# Designing a minibinder against WrbA

The target is the bacterial flavoprotein WrbA.

Target sequence: MKHLLIVYHTQSGNTGRLAAAVEAGARAAEGVELRCLRAFDAGVDDLAWCEALLLGTPENFGYMSGALKDFFDRTYYPLEGQLTGLPYAIFISAGNDGTNAVREIERIATGYGWRAVAPAHIARGEIQPADLEACEALGAAMAEGLAMGIF

Starting sequence of the 69-residue binder: QKHTRRQILVMRYLLKIIEFILKDMEEEEDGGDDEEEEEEARKLHALYEALKAELSEEEREFKRRRKHQ

Predicted structure:
């Protein structure tokens, strides 16, 4: 049984809608045990448990949410050197950009030694049906990819 | 009908994942002396071609069904 972790933060609900789609997609896959947690509720034990990771955040002020940053601040040093190669992907809710939040998350991921396995999904403006569809596909593909041993 | 469309989207995403991983392996070209990495790349290429063929079949079937509605 493979372990997939989704960690996200949401303020207005937009990222929460994306996370719900990601979770629904992931749960449709077989051979994967899933945890889907708000960033403030996730910790060292969850991160050490997972074999693949999905990270979700709004882009606030050109950066990731404070809650997601707090998750990194709490988990980096306790697990330093232990998560090399962990596959991950990102989903973002943004006004008109989102690329800096992705870039800054990727910088931190490099410090952990994680491996990006998919391009980030960035939902810009109002959440559209296509964003939810893409996030569902992302969740399913990450879960199935993990179960199949693609990463 | 939703399952077929979902399957197509998921397979497209899996192909993107494999492409992303293979590109990352290519960018790490440092002599190619890691036999484990070379075998992983061969496995991923084979899987990529199999999924690509399956996706093409699913896309043709999906279009056929829509024309008969």

All structures and binding effects described here are computed, and none has been measured.

## The middle of the binder's first helix

With the starting design as the baseline, the first mutant is I17D. Binder Ile17, on helix 1, rests against the target's Val117, Ala141 and Phe151. The mutant is predicted to bind far worse, and the model can no longer place it reliably. The likely reason is that aspartate must give up its surrounding water to enter this nonpolar patch, which offers its charge no partner.

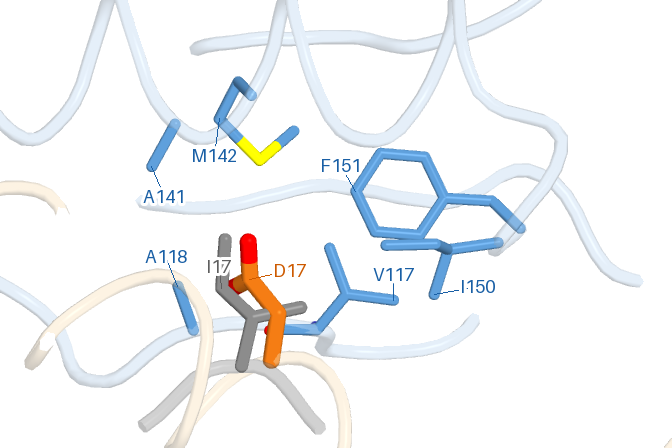
I17D, with the old side chain in gray, the new one in orange and target residues, including Val117, Ala141 and Phe151, in blue. Dashes in these pictures mark polar contacts in a single prediction; the description keeps to bonds found in a majority of the models.

The next mutant combines V10W, Y13W and L14I on helix 1. Binder Val10 touches target Ala140, Tyr13 covers target Ala137, Leu138 and Ala141, and Leu14 also meets Ala141. This combination comes out far behind in the prediction, with no trustworthy binding arrangement. Alanines let two helices approach closely, so the tryptophans may be too bulky, though no single mutation can be blamed.

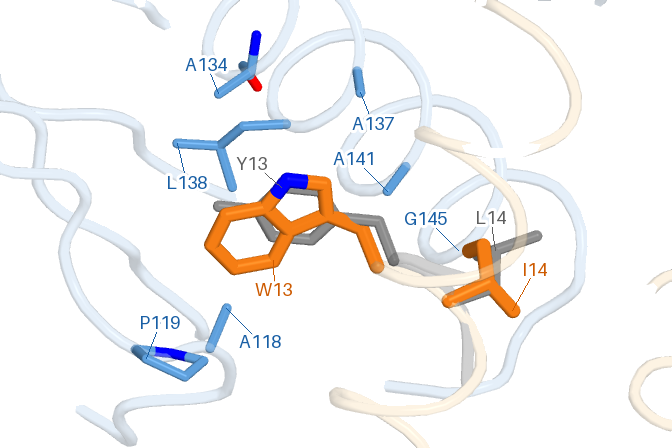
Y13W and L14I near target Ala137, Leu138 and Ala141.

## Around the target's C-terminal end

L44V shortens binder Leu44, which reaches from helix 2 to target Ile150. The mutant is predicted to bind worse. Val44 makes no consistent contact with the target, which suggests that a side chain one carbon shorter cannot span the gap, even though it is still hydrophobic.

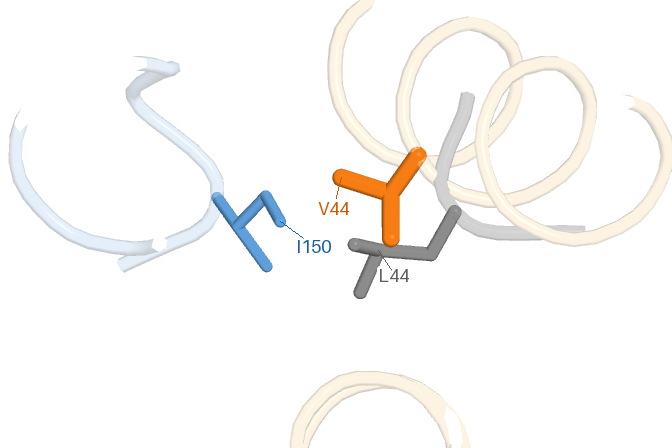
L44V beside target Ile150.

I17L replaces the binder isoleucine that meets target Val117, Ala141 and Phe151 with its isomer. In the prediction, it comes out behind the baseline. Leu17 keeps Ala141 and picks up target Ala118 but loses Val117 and Phe151, while binder Leu9 slips off target Glu133. Leucine branches one carbon farther from the backbone, so shape appears to matter here as well as hydrophobicity.

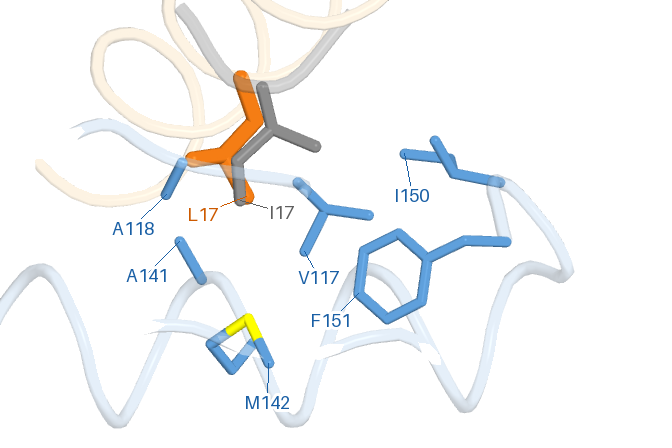
I17L among target Val117, Ala118, Ala141 and Phe151.

I18L, I21Y and L44R are tried together. Binder Ile18 and Leu44 both lean on target Ile150, and Ile21 lies against target Val117 and Phe151. The mutant is predicted to bind far worse, and its position on the target is uncertain. A changed branch point, a large ring and a positive charge all arrive in one nonpolar cluster, and any of them could disturb it.

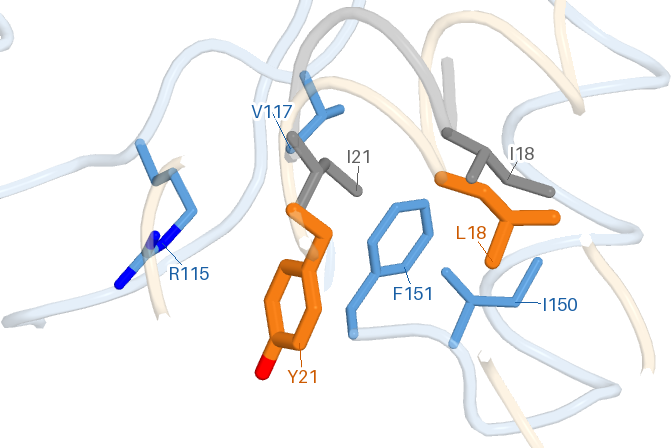
I21Y and I18L near target Val117, Ile150 and Phe151.

L14Y puts an aromatic ring where binder Leu14 meets target Ala141. It falls far behind in the prediction. Tyr14 reaches target Gly145, Met148 and Ile150 instead, and binder Lys16 gains target Pro119. However, the binder's Tyr13 loses Ala141, its Ile18 loses Ile150 and its Leu47 loses Met148. The ring probably crowds out its neighbours, showing how a residue can gain contacts at the expense of the whole interface.

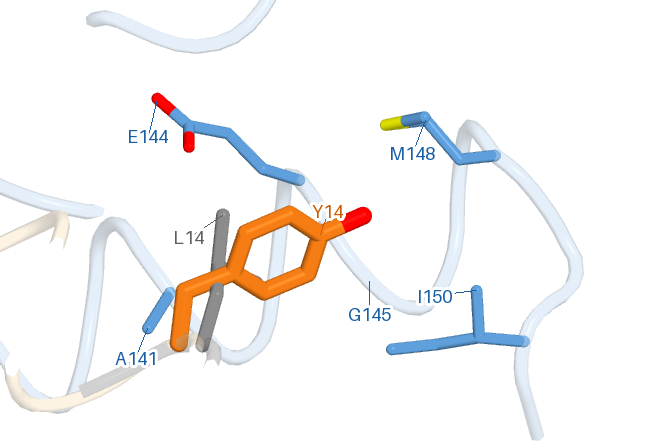
L14Y with target Ala141, Gly145, Met148 and Ile150.

## Along both binder helices

R6Y, Y13F and F20S span much of helix 1. Binder Arg6 forms a hydrogen bond to the backbone of target Gly25, Tyr13 covers target Ala137, Leu138 and Ala141, and Phe20 lies along the target loop from Ala116 to Pro119. The trio is predicted to bind far worse.

Tyr6 now touches target Glu136 and Ala137, Phe13 keeps the old contacts and adds Pro119, and binder Lys16 and Ile17 gain Pro119 and Ala118, respectively. Ser20 retains only a hydrogen bond to the backbone of Ala116. Losing the hydrophobic cover on that loop is a plausible cost, but this mutant does not isolate it.

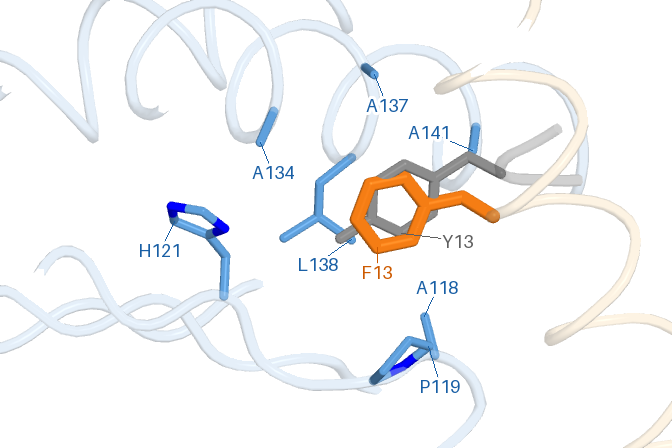
Y13F near target Pro119, Ala137, Leu138 and Ala141.

L44A trims the binder leucine that touches target Ile150 down to a methyl group. The prediction puts this mutant behind the baseline. Like valine, alanine makes no lasting contact with the target, supporting the idea that this position needs leucine's reach.

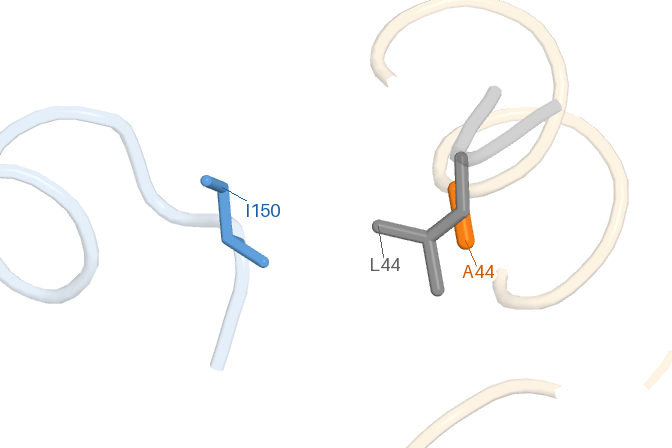
L44A beside target Ile150.

I21D brings a negative charge to where binder Ile21 rests on target Val117 and Phe151. The mutant is predicted to bind far worse, and no dependable complex emerges. As at position 17, a carboxylate is probably costly to bury against hydrocarbon side chains.

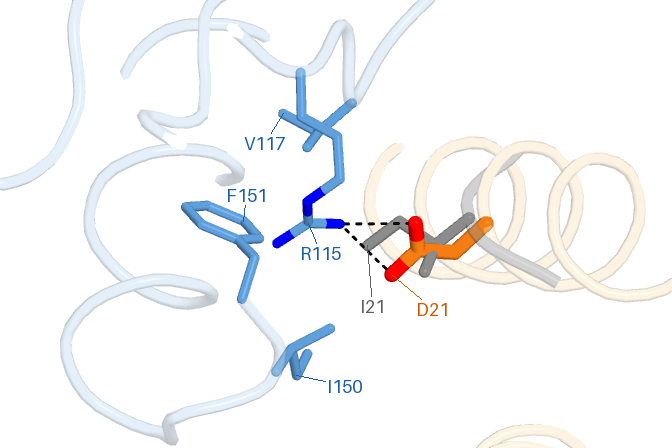
I21D near target Arg115, Val117, Ile150 and Phe151.

## The edges of the interface

R5N alters the start of helix 1, where binder Arg5 forms a salt bridge with target Glu133. The mutant comes out about level in the prediction, and the starting design remains the baseline. Asn5 has no regular contact with the target, so the bridge seems to contribute little. Exposed ion pairs often behave this way, because water serves both charges well when they are apart.

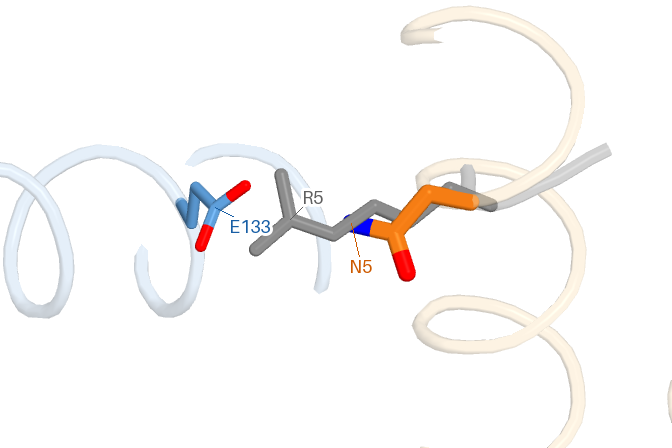
R5N beside target Glu133.

The next mutant carries R6N, L9A and F20L. In the baseline, binder Arg6 bonds to the backbone of target Gly25, Leu9 touches target Glu133, and Phe20 covers target Ala116 through Pro119. It is predicted to bind about as well as the baseline and is not kept.

Asn6 only grazes target Glu136 and Ala137, Ala9 just brushes Ala137, and Leu20 holds Val117 and Ala118. Meanwhile, binder Tyr13 and Lys16 gain Pro119, and Ile17 gains Ala118. Gains may be offsetting losses, but none of the three original side chains appears indispensable.

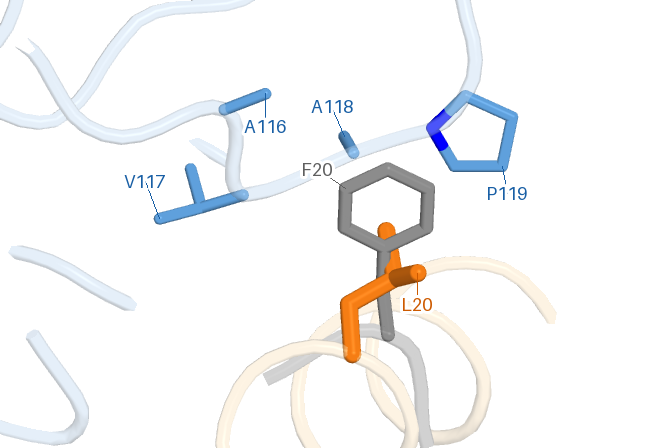
F20L along target Ala116, Val117, Ala118 and Pro119.

K43F changes binder Lys43, a helix 2 residue with no consistent target contact. Predicted binding is essentially unchanged, so lysine stays. Phe43 only skims target Met148 and Gly149, probably burying too little of its ring to help.

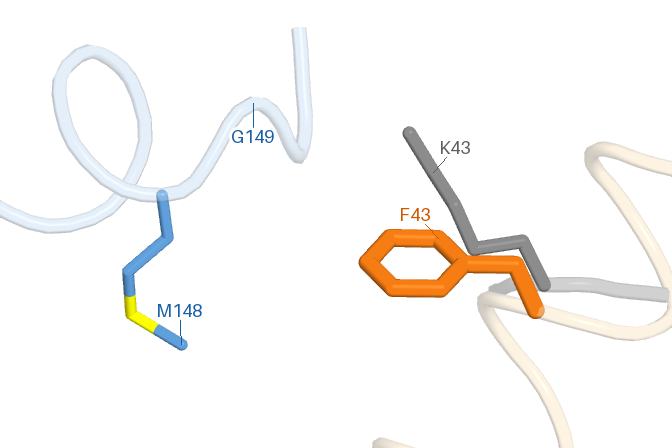
K43F near target Met148 and Gly149.

R5K keeps the positive charge with which binder Arg5 pairs with target Glu133. This mutant roughly ties the baseline in the prediction and is set aside. Lys5 makes only a faint contact with Glu133. Together with R5N, this suggests that little depends on the salt bridge.

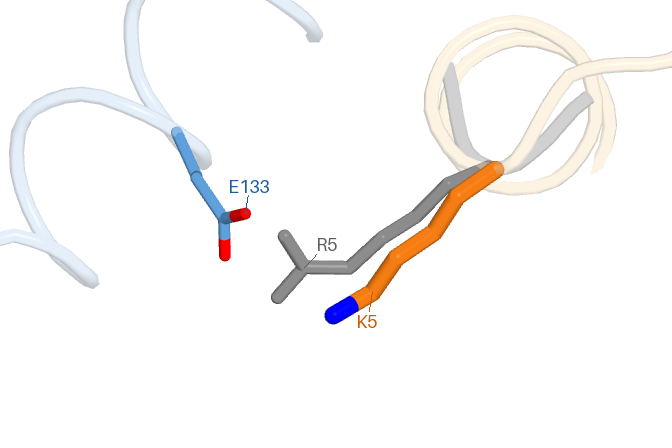
R5K beside target Glu133.

## The target's Ala116 loop and the adjacent helix

F20M replaces the binder ring lying across target Ala116, Val117, Ala118 and Pro119 with a flexible, unbranched side chain. The mutant is predicted to bind better and becomes the baseline.

Met20 keeps all of those contacts. In addition, binder Tyr13 and Lys16 now rest against target Pro119, and Tyr13 forms a hydrogen bond to its backbone. Contacts with Pro119 from these positions also appear in the mutants carrying Ser20 and Leu20, so removing the ring may let the helix settle closer. Of those replacements, only methionine still covers the whole stretch of loop, which may explain its advantage.

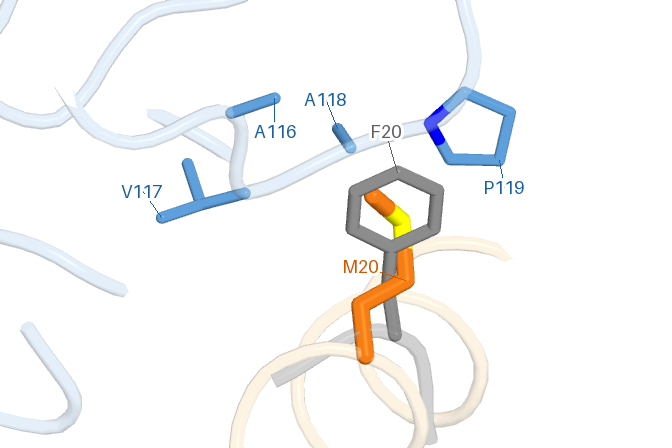
F20M along target Ala116, Val117, Ala118 and Pro119.

V10T swaps a methyl group for a hydroxyl at binder Val10, which in the new baseline touches target Ala137, Ala140 and Ala141. The prediction shows little difference, and valine is retained. Thr10 keeps Ala140 and Ala141 but loses Ala137. Threonine has nearly the shape of valine, which may be enough at this position.

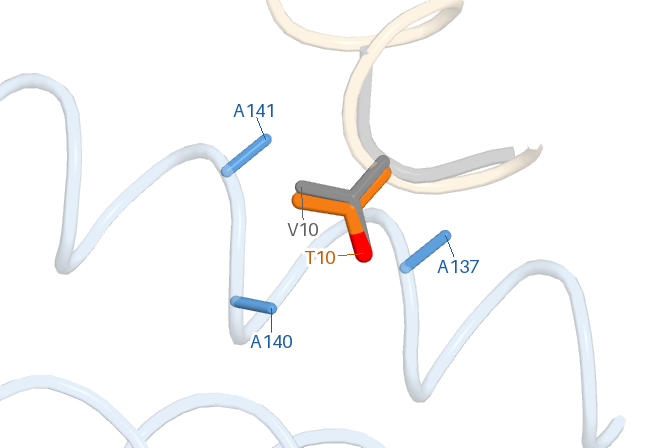
V10T against target Ala137, Ala140 and Ala141.

Q7R, Y13V and K43R are added together to the Met20 baseline. Binder Gln7 and Lys43 have no persistent target contacts, while Tyr13 touches target Pro119, Ala137, Leu138 and Ala141 and bonds to the Pro119 backbone. The mutant comes out ahead in the prediction, and all three mutations are carried forward.

Arg7 forms a salt bridge with target Glu144, and Arg43 makes a hydrogen bond to the backbone of target Gly149. Val13 gives up Pro119 but keeps Ala137, Leu138 and Ala141, and binder Ile21 now engages target Val117, a contact missing from the previous baseline. The long arginines may secure the edges while the compact valine suits the target helix, but their contributions cannot be separated.

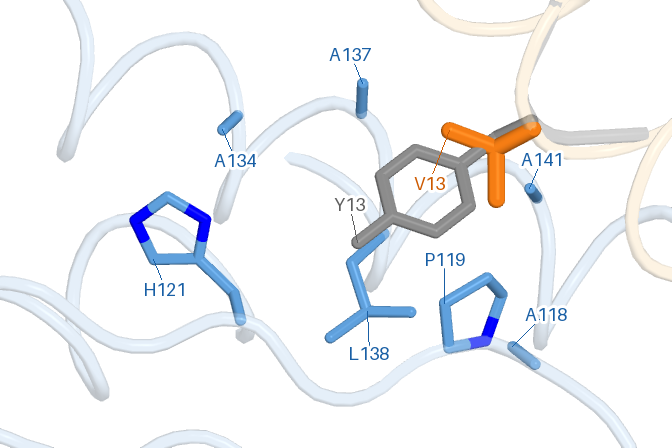
Y13V near target Pro119, Ala137, Leu138 and Ala141.

R6K changes binder Arg6, which in this baseline forms a salt bridge with target Glu136. The mutant is predicted to bind about equally well, so arginine stays. Lys6 keeps the bridge and also lies against Glu136, suggesting that either positive side chain can fill this role.

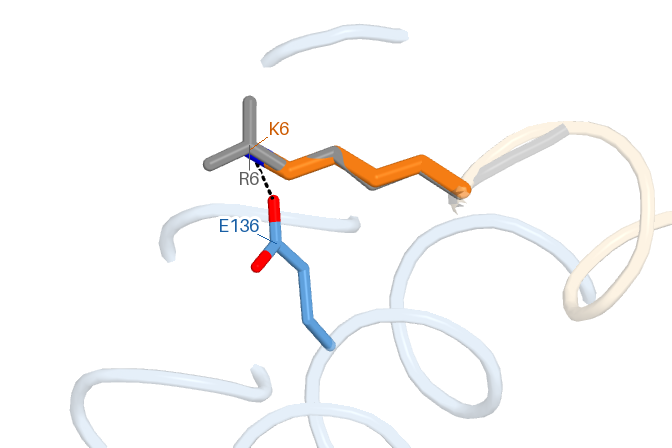
R6K beside target Glu136.

## What WrbA wants from a binder

The best design carries Q7R, Y13V, F20M and K43R. It is predicted to bind far better than the starting design, and its interface is modelled with confidence.

Final sequence: QKHTRRRILVMRVLLKIIEMILKDMEEEEDGGDDEEEEEEARRLHALYEALKAELSEEEREFKRRRKHQ

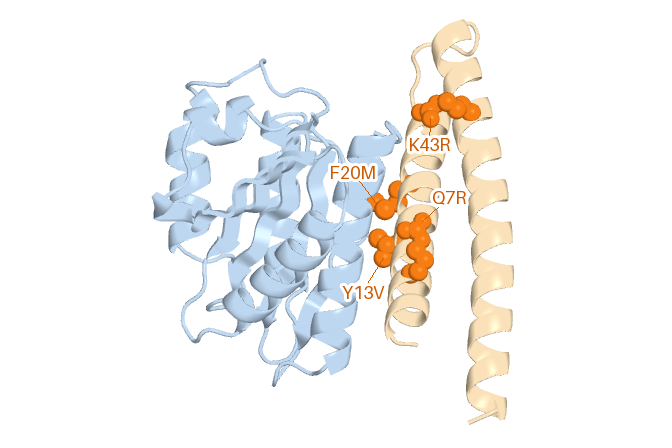
The final complex, with the target in pale blue, the binder in pale orange and the side chains that differ from the start as orange spheres.

The predictions favor a closely fitted hydrophobic face on binder helix 1. Its core is Ile17, against target Val117, Ala118, Ala141 and Phe151, and Ile21, against target Val117, Ile150 and Phe151. Aspartate is strongly disfavored at both positions, and even leucine falls short at 17. Binder Ile18, Leu44 and Leu47 gather around target Ile150, with Leu47 also reaching Met148. Position 44 appears to need leucine's length, although 18 is never changed alone and 47 is untested.

Facing the target's alanine-rich helix, the predictions favor modest side chains: valine or threonine at binder position 10, leucine at 14 and, as part of a combination, valine at 13. Along the target loop from Ala116 to Pro119, they favor flexible, nonpolar methionine at position 20, with binder Lys16 also touching Pro119.

At the edges, binder Arg5, Arg6 and Arg7 pair with target Glu133, Glu136 and Glu144, and Arg43 reaches the backbone of target Gly149. Positions 5 and 6 tolerate substitution, while the arginines at 7 and 43 are supported only together with Val13. The clearest things to avoid, according to the predictions, are negative charge in the hydrophobic core, a bulky tyrosine at 14 and a shortened side chain at 44.